# Tuning a nanobody against a bacterial VapC family toxin

The target is a VapC family toxin from a bacterial type II toxin-antitoxin system.

Target sequence: MRYLLDTHAFLWFITNDKRLSETAHRIIRDRNNEIFFSAASAWEISIKTALGRLSIEGDLEPFLVGQLVENGFLSLPVTVPHAARVFTLPDIHKDPFDRILVSQAGTENMPLITRDPMVRQYDIEAVW

Starting nanobody (numbered sequentially, not by an antibody scheme): EVQLVESGGGLVQAGGSLRLSCVASGILTRLLSMAWYRQPPGNERDWVATIFRGLRDYADSVKGRFTVSRDNAKNTLYLQMNSLEPEDTATYYCWDNDRFIWGQGTLVTVSS

Modelled complex:
């Protein structure tokens, strides 16, 4: 099956962080699944880095690309339909990165791997 | 086989600084993915910071005030805590994400 990572799920998986659920960990490690990492999550990480909430020794892009390769994650670009369809989402989240991930999950018909219970208020599948 | 021992806790005035250490002991110890957590009195343990290779990630409540680092030659994880506030009062624990072990904790008390 195809799954979309939210930003926290990505960070917690690559760091083997205990906050990642056992279910999410199993889904991401299952070689029969295709795990997608959104360009929107890369952008969110870039903003966190610029704000000092997260830091990287060296350049962020080689780090992220390296983690995608190492873990076999597929890149998901943000398309015009993804961005435009955010307009159709109910006003549940304020964070534009959460909203674009929900839009991508819905548009691509992929479950979103996320701990955020508010995602269940959208018409998409969430797993955790 | 691996044990984590925190130190550097104590009583400090608000606005002050402390540096916590977490020494990993045991055979062939390598610190790959490590974290700091804290447990305020009567509360659950809350995540503070993670270090993984060159990546350092922080909770919003400590951003700009706390810095995680490590010295691989000494198998030691550090937490530099600046501009401490009474709300930072907690027992601080180091955690090994790869081995799933906790240290014993070190108490930090921030007085007003």
């Amino acid at each position: 099956m195809r799954y979309l990572l939210d930003t926290h799920a990505f960070l917690w998986f690559i760091t083997n962080d205990k906050r990642l659920s056992e279910t999410a960990h199993r889904i991401i490690r299952d070689r029969n699944n295709e795990i997608f990492f959104s360009a929107a999550s890369a952008w969110e990480i870039s903003i966190k880095t610029a704000l000092g909430r997260l830091s990287i020794e060296g350049d962020l892009e080689p780090f992220l690309v390296g983690q995608l390769v190492e873990n076999g994650f597929l890149s998901l670009p943000v398309t015009v339909p993804h961005a435009a369809r955010v307009f159709t989402l109910p006003d549940i989240h304020k964070d534009p990165f959460d909203r674009i991930l929900v839009s991508q999950a819905g548009t691509e018909n992929m479950p979103l791997i996320t701990r955020d219970p508010m995602v269940r208020q959208y018409d998409i599948e969430a797993v955790w | 086989e691996v044990q984590l021992v925190e130190s550097g806790g104590g009583l400090v005035q608000a606005g002050g600084s402390l540096r916590l250490s977490c020494v990993a002991s045991g055979i062939l110890t390598r610190l790959l993915s490590m974290a700091w957590y804290r447990q305020p009195p009567g509360n659950e343990r809350d995540w503070v910071a993670t270090i993984f290779r060159g990546l350092r990630d922080y909770a919003d409540s400590v951003k700009g005030r706390f810095t995680v680092s490590r010295d691989n030659a000494k198998n030691t994880l550090y937490l530099q805590m600046n501009s401490l506030e009474p709300e930072d009062t907690a027992t601080y624990y180091c955690w090994d994400n790869d081995r799933f072990i906790w240290g014993q904790g070190t108490l930090v008390t921030v007085s007003s």

All structures and binding effects here are computed predictions, not experimental findings.

## Leu55Trp

In the binder's CDR2, Leu55 rests against the target's Leu54, Ile56 and Phe63. Could Leu55Trp give the binder a tighter hold?

Result: No, a far looser hold is predicted, and the starting design remains the current lead. The candidate cannot be placed reliably on the target. Tryptophan is probably too bulky for this hydrophobic spot.

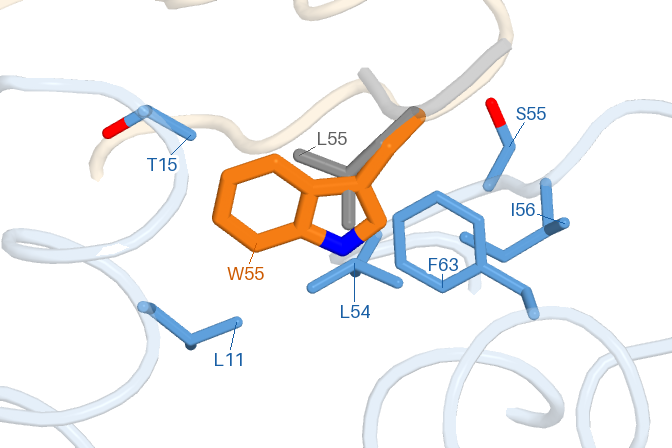
Leu55Trp laid onto the earlier pose near the target's Leu54, Ile56 and Phe63, with the old side chain gray, the new one orange and target residues blue. The close-ups each come from a single predicted structure, whose polar contacts are dashed; some don't hold up in repeat predictions, and the text doesn't count them.

## Trp95Glu

Trp95, in CDR3, lies against the target's Lys18. After Trp95Glu, does the binder bind more or less avidly?

Result: Less avidly, the prediction says, so the mutation is dropped. Glu95 forms a salt bridge with Lys18, but the binder's Tyr58 loses its backbone hydrogen bond to the target's Arg53. An exposed charge pair may be worth less than a broad ring covering the lysine's hydrocarbon stem.

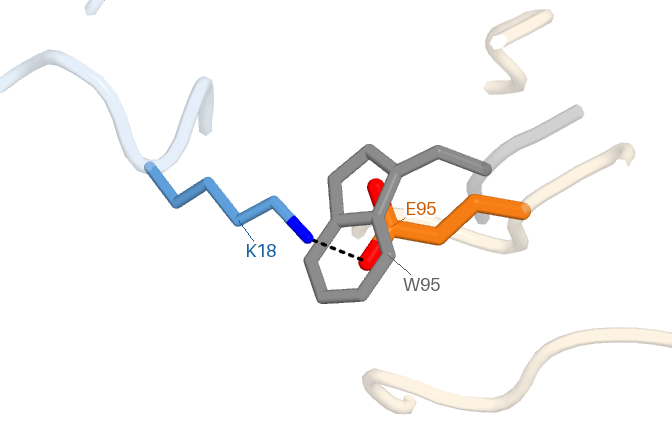
Trp95Glu beside the target's Lys18.

## Phe52Trp

Phe52, in CDR2, touches the target's Ile14, Thr15 and Phe63. Would Phe52Trp help or hurt the interaction?

Result: It is predicted to help, and this candidate becomes the current lead. Trp52 keeps those partners and also reaches Gln67, suggesting that the larger ring covers this patch better. Elsewhere, the binder's Asn97 and Asp98 gain hydrogen bonds to the target's Asn16 to Lys18 loop, while Thr50 loses a contact and Arg56 its salt bridge.

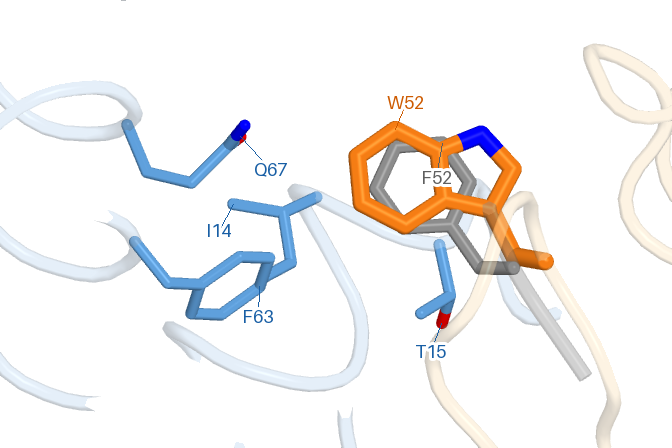
Phe52Trp with the target's Ile14, Thr15, Phe63 and Gln67.

## Gly54Val

Consider Gly54Val, at a CDR2 glycine whose backbone hydrogen-bonds to the backbone of the target's Glu57. Does it raise, lower or preserve binding?

Result: It roughly preserves predicted binding, and the current lead stays. Val54 keeps the bond and leans on the target's Glu57 and Phe63. Among other shifts, the binder's Arg56 regains its salt bridge while Asp57 slips off the target's Leu54, so gains and losses may cancel.

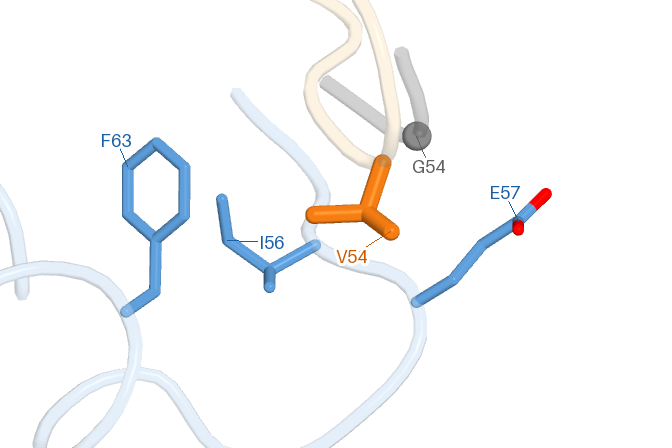
Gly54Val near the target's Ile56, Glu57 and Phe63.

## Gly54Val and Asp57Leu

Gly54 offers only its backbone bond. Nearby in CDR2, the current lead's Asp57 forms a salt bridge with the target's Lys48 and touches its Leu54. Could Gly54Val with Asp57Leu tighten the hold?

Result: Yes, a tighter hold is predicted, and both mutations are carried forward. Val54 meets the target's Ile56, Glu57 and Phe63, while Leu57 gives up the salt bridge and nestles against its Leu11 and Leu54. Since valine alone changed little, the gain probably comes from placing leucine among hydrophobic neighbors, though it may need the valine too.

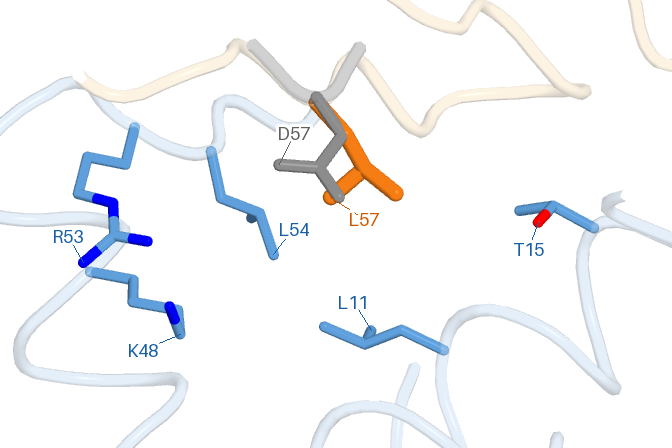
Asp57Leu among the target's Leu11, Lys48 and Leu54.

## Ser33Glu and Arg56Leu

Ser33, in CDR1, touches the target's Thr15 and hydrogen-bonds to its backbone. Arg56, in CDR2, pairs backbones with the target's Ser55 and forms a salt bridge with Glu57. After Ser33Glu and Arg56Leu, is binding more or less avid?

Result: Far less avid in the model, which finds no dependable arrangement for the complex. Neither mutation is kept. Glutamate may crowd Thr15 and leucine cannot form the salt bridge, but their effects cannot be separated.

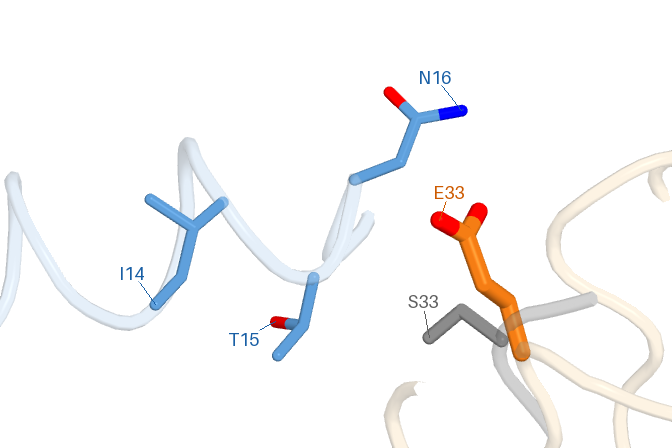
Ser33Glu laid onto the earlier pose near the target's Ile14, Thr15 and Asn16.

## Phe100Lys

Phe100, in CDR3, has no lasting contact with the target. Would Phe100Lys help or hurt?

Result: It helps, by prediction, and joins the current lead. Lys100 makes no lasting contact either, so the interface does not explain the gain. Lysine may simply suit a water-facing position better.

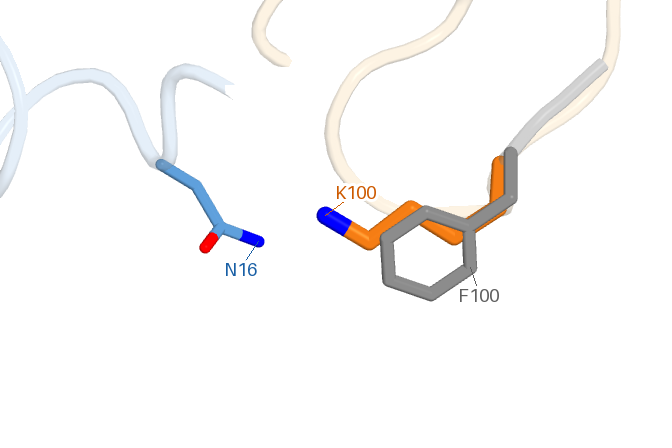
Phe100Lys shown with the target's Asn16.

## Val54Ala and Leu55His

The binder's Val54 touches the target's Ile56, Glu57 and Phe63, and its Leu55 touches the target's Leu54 and Phe63. Do Val54Ala and Leu55His together raise, lower or preserve binding?

Result: They lower predicted binding sharply and are discarded. No convincing bound structure emerges. Position 54 has tolerated both glycine and valine, so the likelier cause is polar histidine in a hydrophobic site, although it is not tested alone.

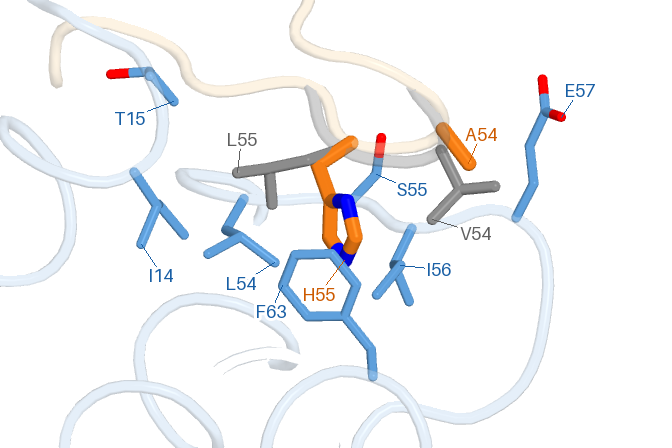
Val54Ala and Leu55His laid onto the earlier pose near the target's Leu54, Ile56, Glu57 and Phe63.

## Arg53Leu

The binder's Arg53, in CDR2, forms a salt bridge with the target's Glu70. Could Arg53Leu give a tighter hold?

Result: No, the modelled hold is looser, and arginine stays. Leu53 finds no regular partner, and the binder's Lys63 now sits near the like charge of the target's Arg53. The lost salt bridge is the simplest explanation.

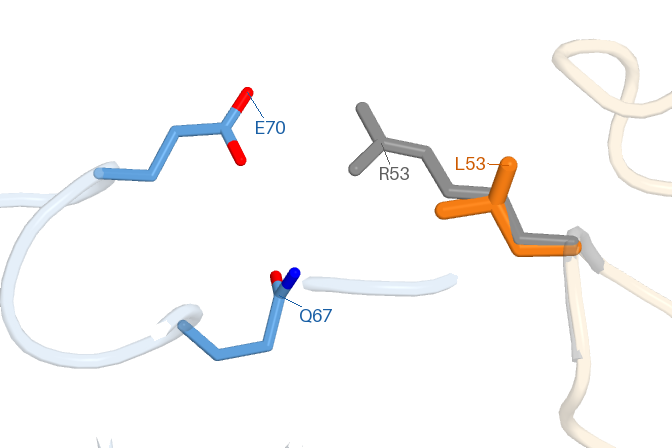
Arg53Leu near the target's Gln67 and Glu70.

## Trp52Leu

Trp52 spans the target's Ile14, Thr15, Phe63 and Gln67. After Trp52Leu, does the binder bind more or less avidly?

Result: Much less avidly, as computed, so tryptophan remains. Leu52 reaches only Thr15. With tryptophan ahead of phenylalanine and leucine far behind tryptophan, the patch appears to need a broad ring rather than just any hydrophobic side chain.

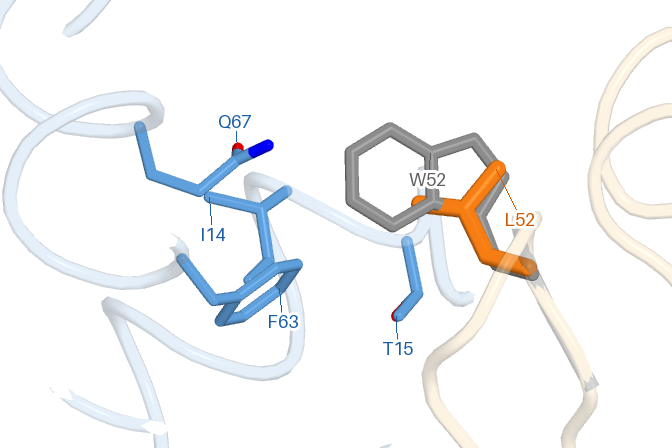
Trp52Leu with the target's Ile14, Thr15, Phe63 and Gln67.

## Arg53Ser

The current lead's Arg53 still pairs with the target's Glu70. Would a small polar residue, Arg53Ser, help or hurt?

Result: It is expected to hurt, and is set aside. Ser53 stays out of regular contact, and no other contacts change. Both leucine and serine fall short here, which points to the value of arginine's reach and positive charge.

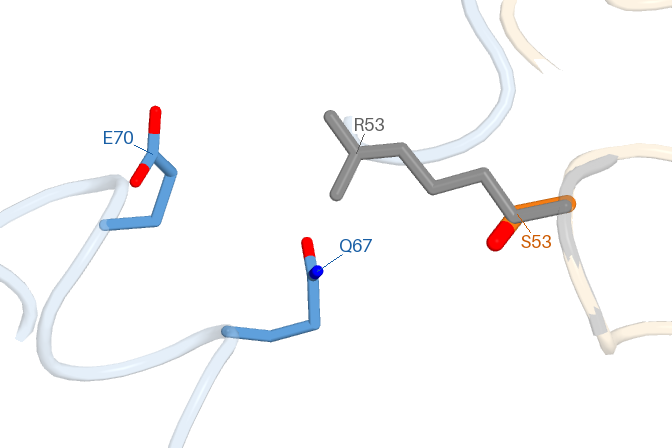
Arg53Ser near the target's Gln67 and Glu70.

## Arg56Tyr

Consider Arg56Tyr, where arginine bonds to the backbone of the target's Ser55 and lies along Glu57 in a salt bridge. Does it raise, lower or preserve binding?

Result: Predicted binding is about preserved, and the current lead keeps arginine. Tyr56 retains the backbone bond, rests on Ser55 and Glu57, and hydrogen-bonds to Glu57. These contacts apparently make up for the salt bridge.

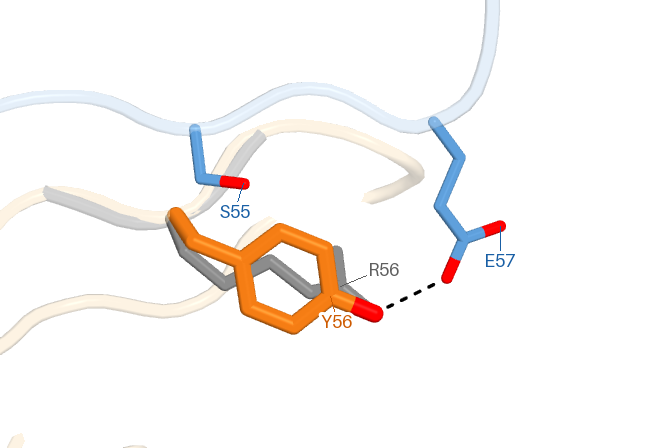
Arg56Tyr beside the target's Ser55 and Glu57.

## Ser33Thr

Ser33 sits against the target's Thr15 and bonds to its backbone. Could Ser33Thr, which adds only a methyl group, tighten the hold?

Result: No, the predicted hold is far looser, and serine stays. Thr33 makes the same contacts, which therefore do not explain the loss. However, the binder's Thr50 leaves Thr15, and Asn97 trades its grip on the target's Asn16 for different hydrogen bonds. The methyl may disturb a snug fit.

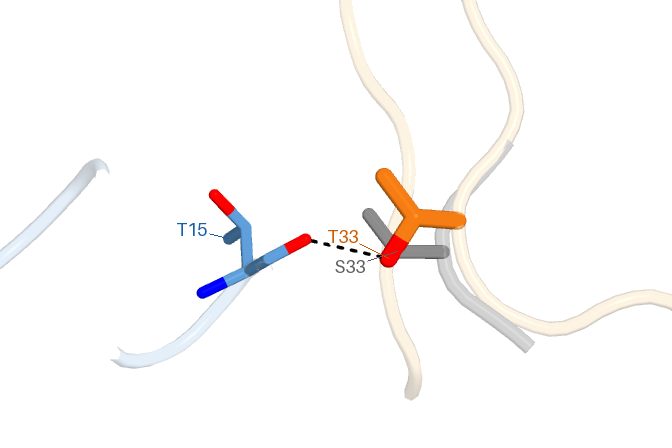
Ser33Thr beside the target's Thr15.

## Tyr58His

Tyr58, in CDR2, pairs backbones with the target's Arg53 and also rests against it. After Tyr58His, is binding more or less avid?

Result: Less avid, the model suggests, so the mutation is not kept. His58 preserves the backbone bond but loses the packing, and the binder's Lys63 comes near that same positive arginine. Tyrosine's larger ring probably makes a better surface for it.

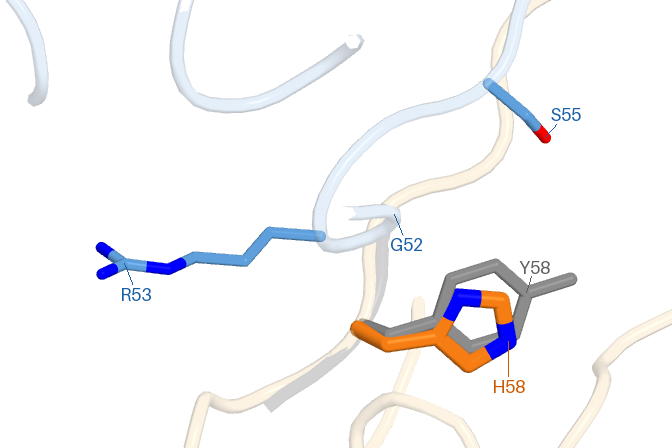
Tyr58His near the target's Gly52, Arg53 and Ser55.

## Ser33Asp and Leu55Val

Ser33 bonds to the backbone of the target's Thr15, while Leu55 contacts the target's Leu54 and Phe63. Would Ser33Asp with Leu55Val help or hurt?

Result: The pair is predicted to hurt badly and is dropped. The model cannot settle on how this candidate binds. Aspartate puts a charge beside the target's backbone, and valine may be too short for its hydrophobic site. Either or both could be responsible.

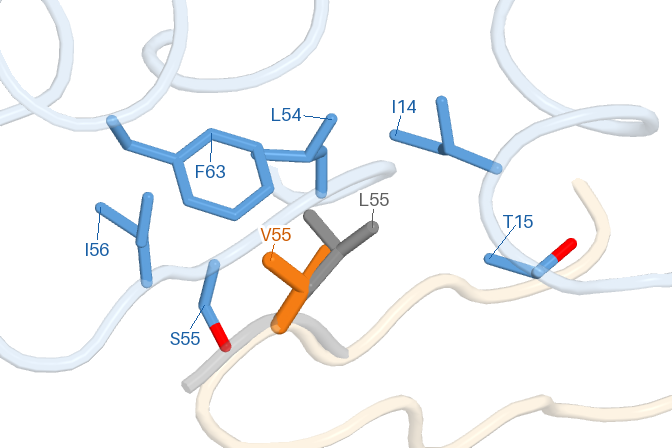
Leu55Val laid onto the earlier pose near the target's Leu54, Ile56 and Phe63.

## Asn97Leu

Consider Asn97Leu, at a CDR3 residue that touches the target's Asn16 and hydrogen-bonds to it through its own backbone. Does it raise, lower or preserve binding?

Result: It greatly lowers computed binding, and asparagine stays. The candidate's position on the target becomes uncertain. Leucine has the same backbone groups, so its side chain presumably suits this polar loop poorly or changes the shape of CDR3.

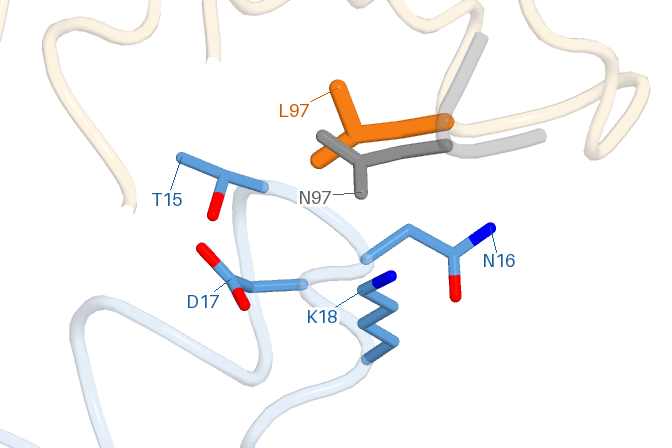
Asn97Leu laid onto the earlier pose near the target's Asn16, Asp17 and Lys18.

## Ser33Thr and Arg56His

Ser33 meets the target's Thr15, and Arg56 engages its Ser55 and Glu57. Could Ser33Thr with Arg56His give a tighter hold?

Result: No, a far looser hold is predicted, and the current lead stands. His56 keeps the backbone bond and hydrogen-bonds to Ser55 and Glu57, while the binder's Thr50 and Asn97 shift as they did with Ser33Thr alone. That mutation could account for the whole loss, so histidine's effect remains unclear.

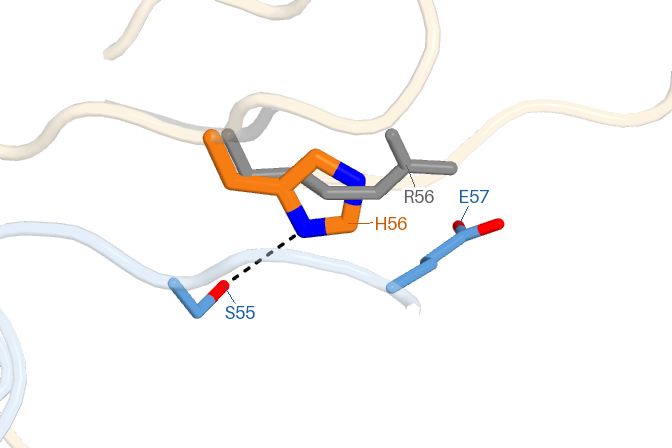
Arg56His beside the target's Ser55 and Glu57.

## The final design

The best design carries Phe52Trp, Gly54Val, Asp57Leu and Phe100Lys. It is predicted to bind far better than the starting nanobody, and its interface is modelled with confidence.

Final sequence: EVQLVESGGGLVQAGGSLRLSCVASGILTRLLSMAWYRQPPGNERDWVATIWRVLRLYADSVKGRFTVSRDNAKNTLYLQMNSLEPEDTATYYCWDNDRKIWGQGTLVTVSS

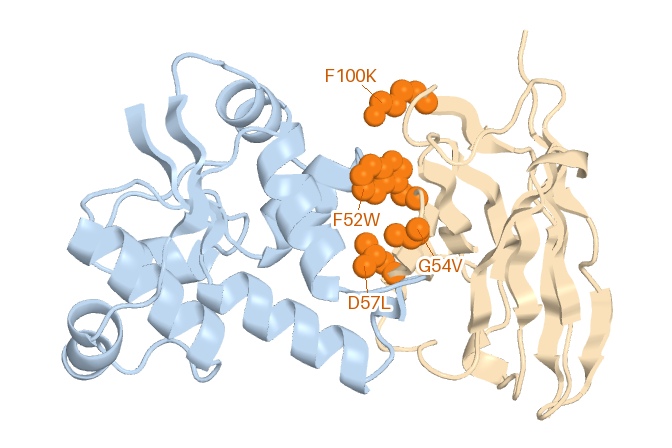
The whole final complex, with the target pale blue, the binder pale orange and the side chains that differ from the start as orange spheres.

## What this target wants

The predictions favor a binder whose CDR2 covers the target's hydrophobic surface around Ile14, Leu54, Ile56 and Phe63. That means a broad aromatic at binder position 52, with tryptophan the best tried, leucine at 55, and the pairing of valine at 54 with leucine at 57.

Around this core, they favor arginine at 53 for the target's Glu70 and tyrosine at 58 for the target's Arg53. Position 56 accepts arginine or tyrosine, both of which keep the backbone bond to Ser55 and engage Glu57. Toward the target's Thr15 to Lys18 stretch, the preferred binder residues are a small serine at 33, tryptophan at 95 and asparagine at 97. Lysine is favored over phenylalanine at 100, for reasons the contacts do not reveal.

The changes to avoid, on these predictions, are enlarging Ser33 or Leu55, shrinking the rings at 52 and 58, removing the charge at 53, putting leucine at 97, and trading Trp95's packing for a salt bridge.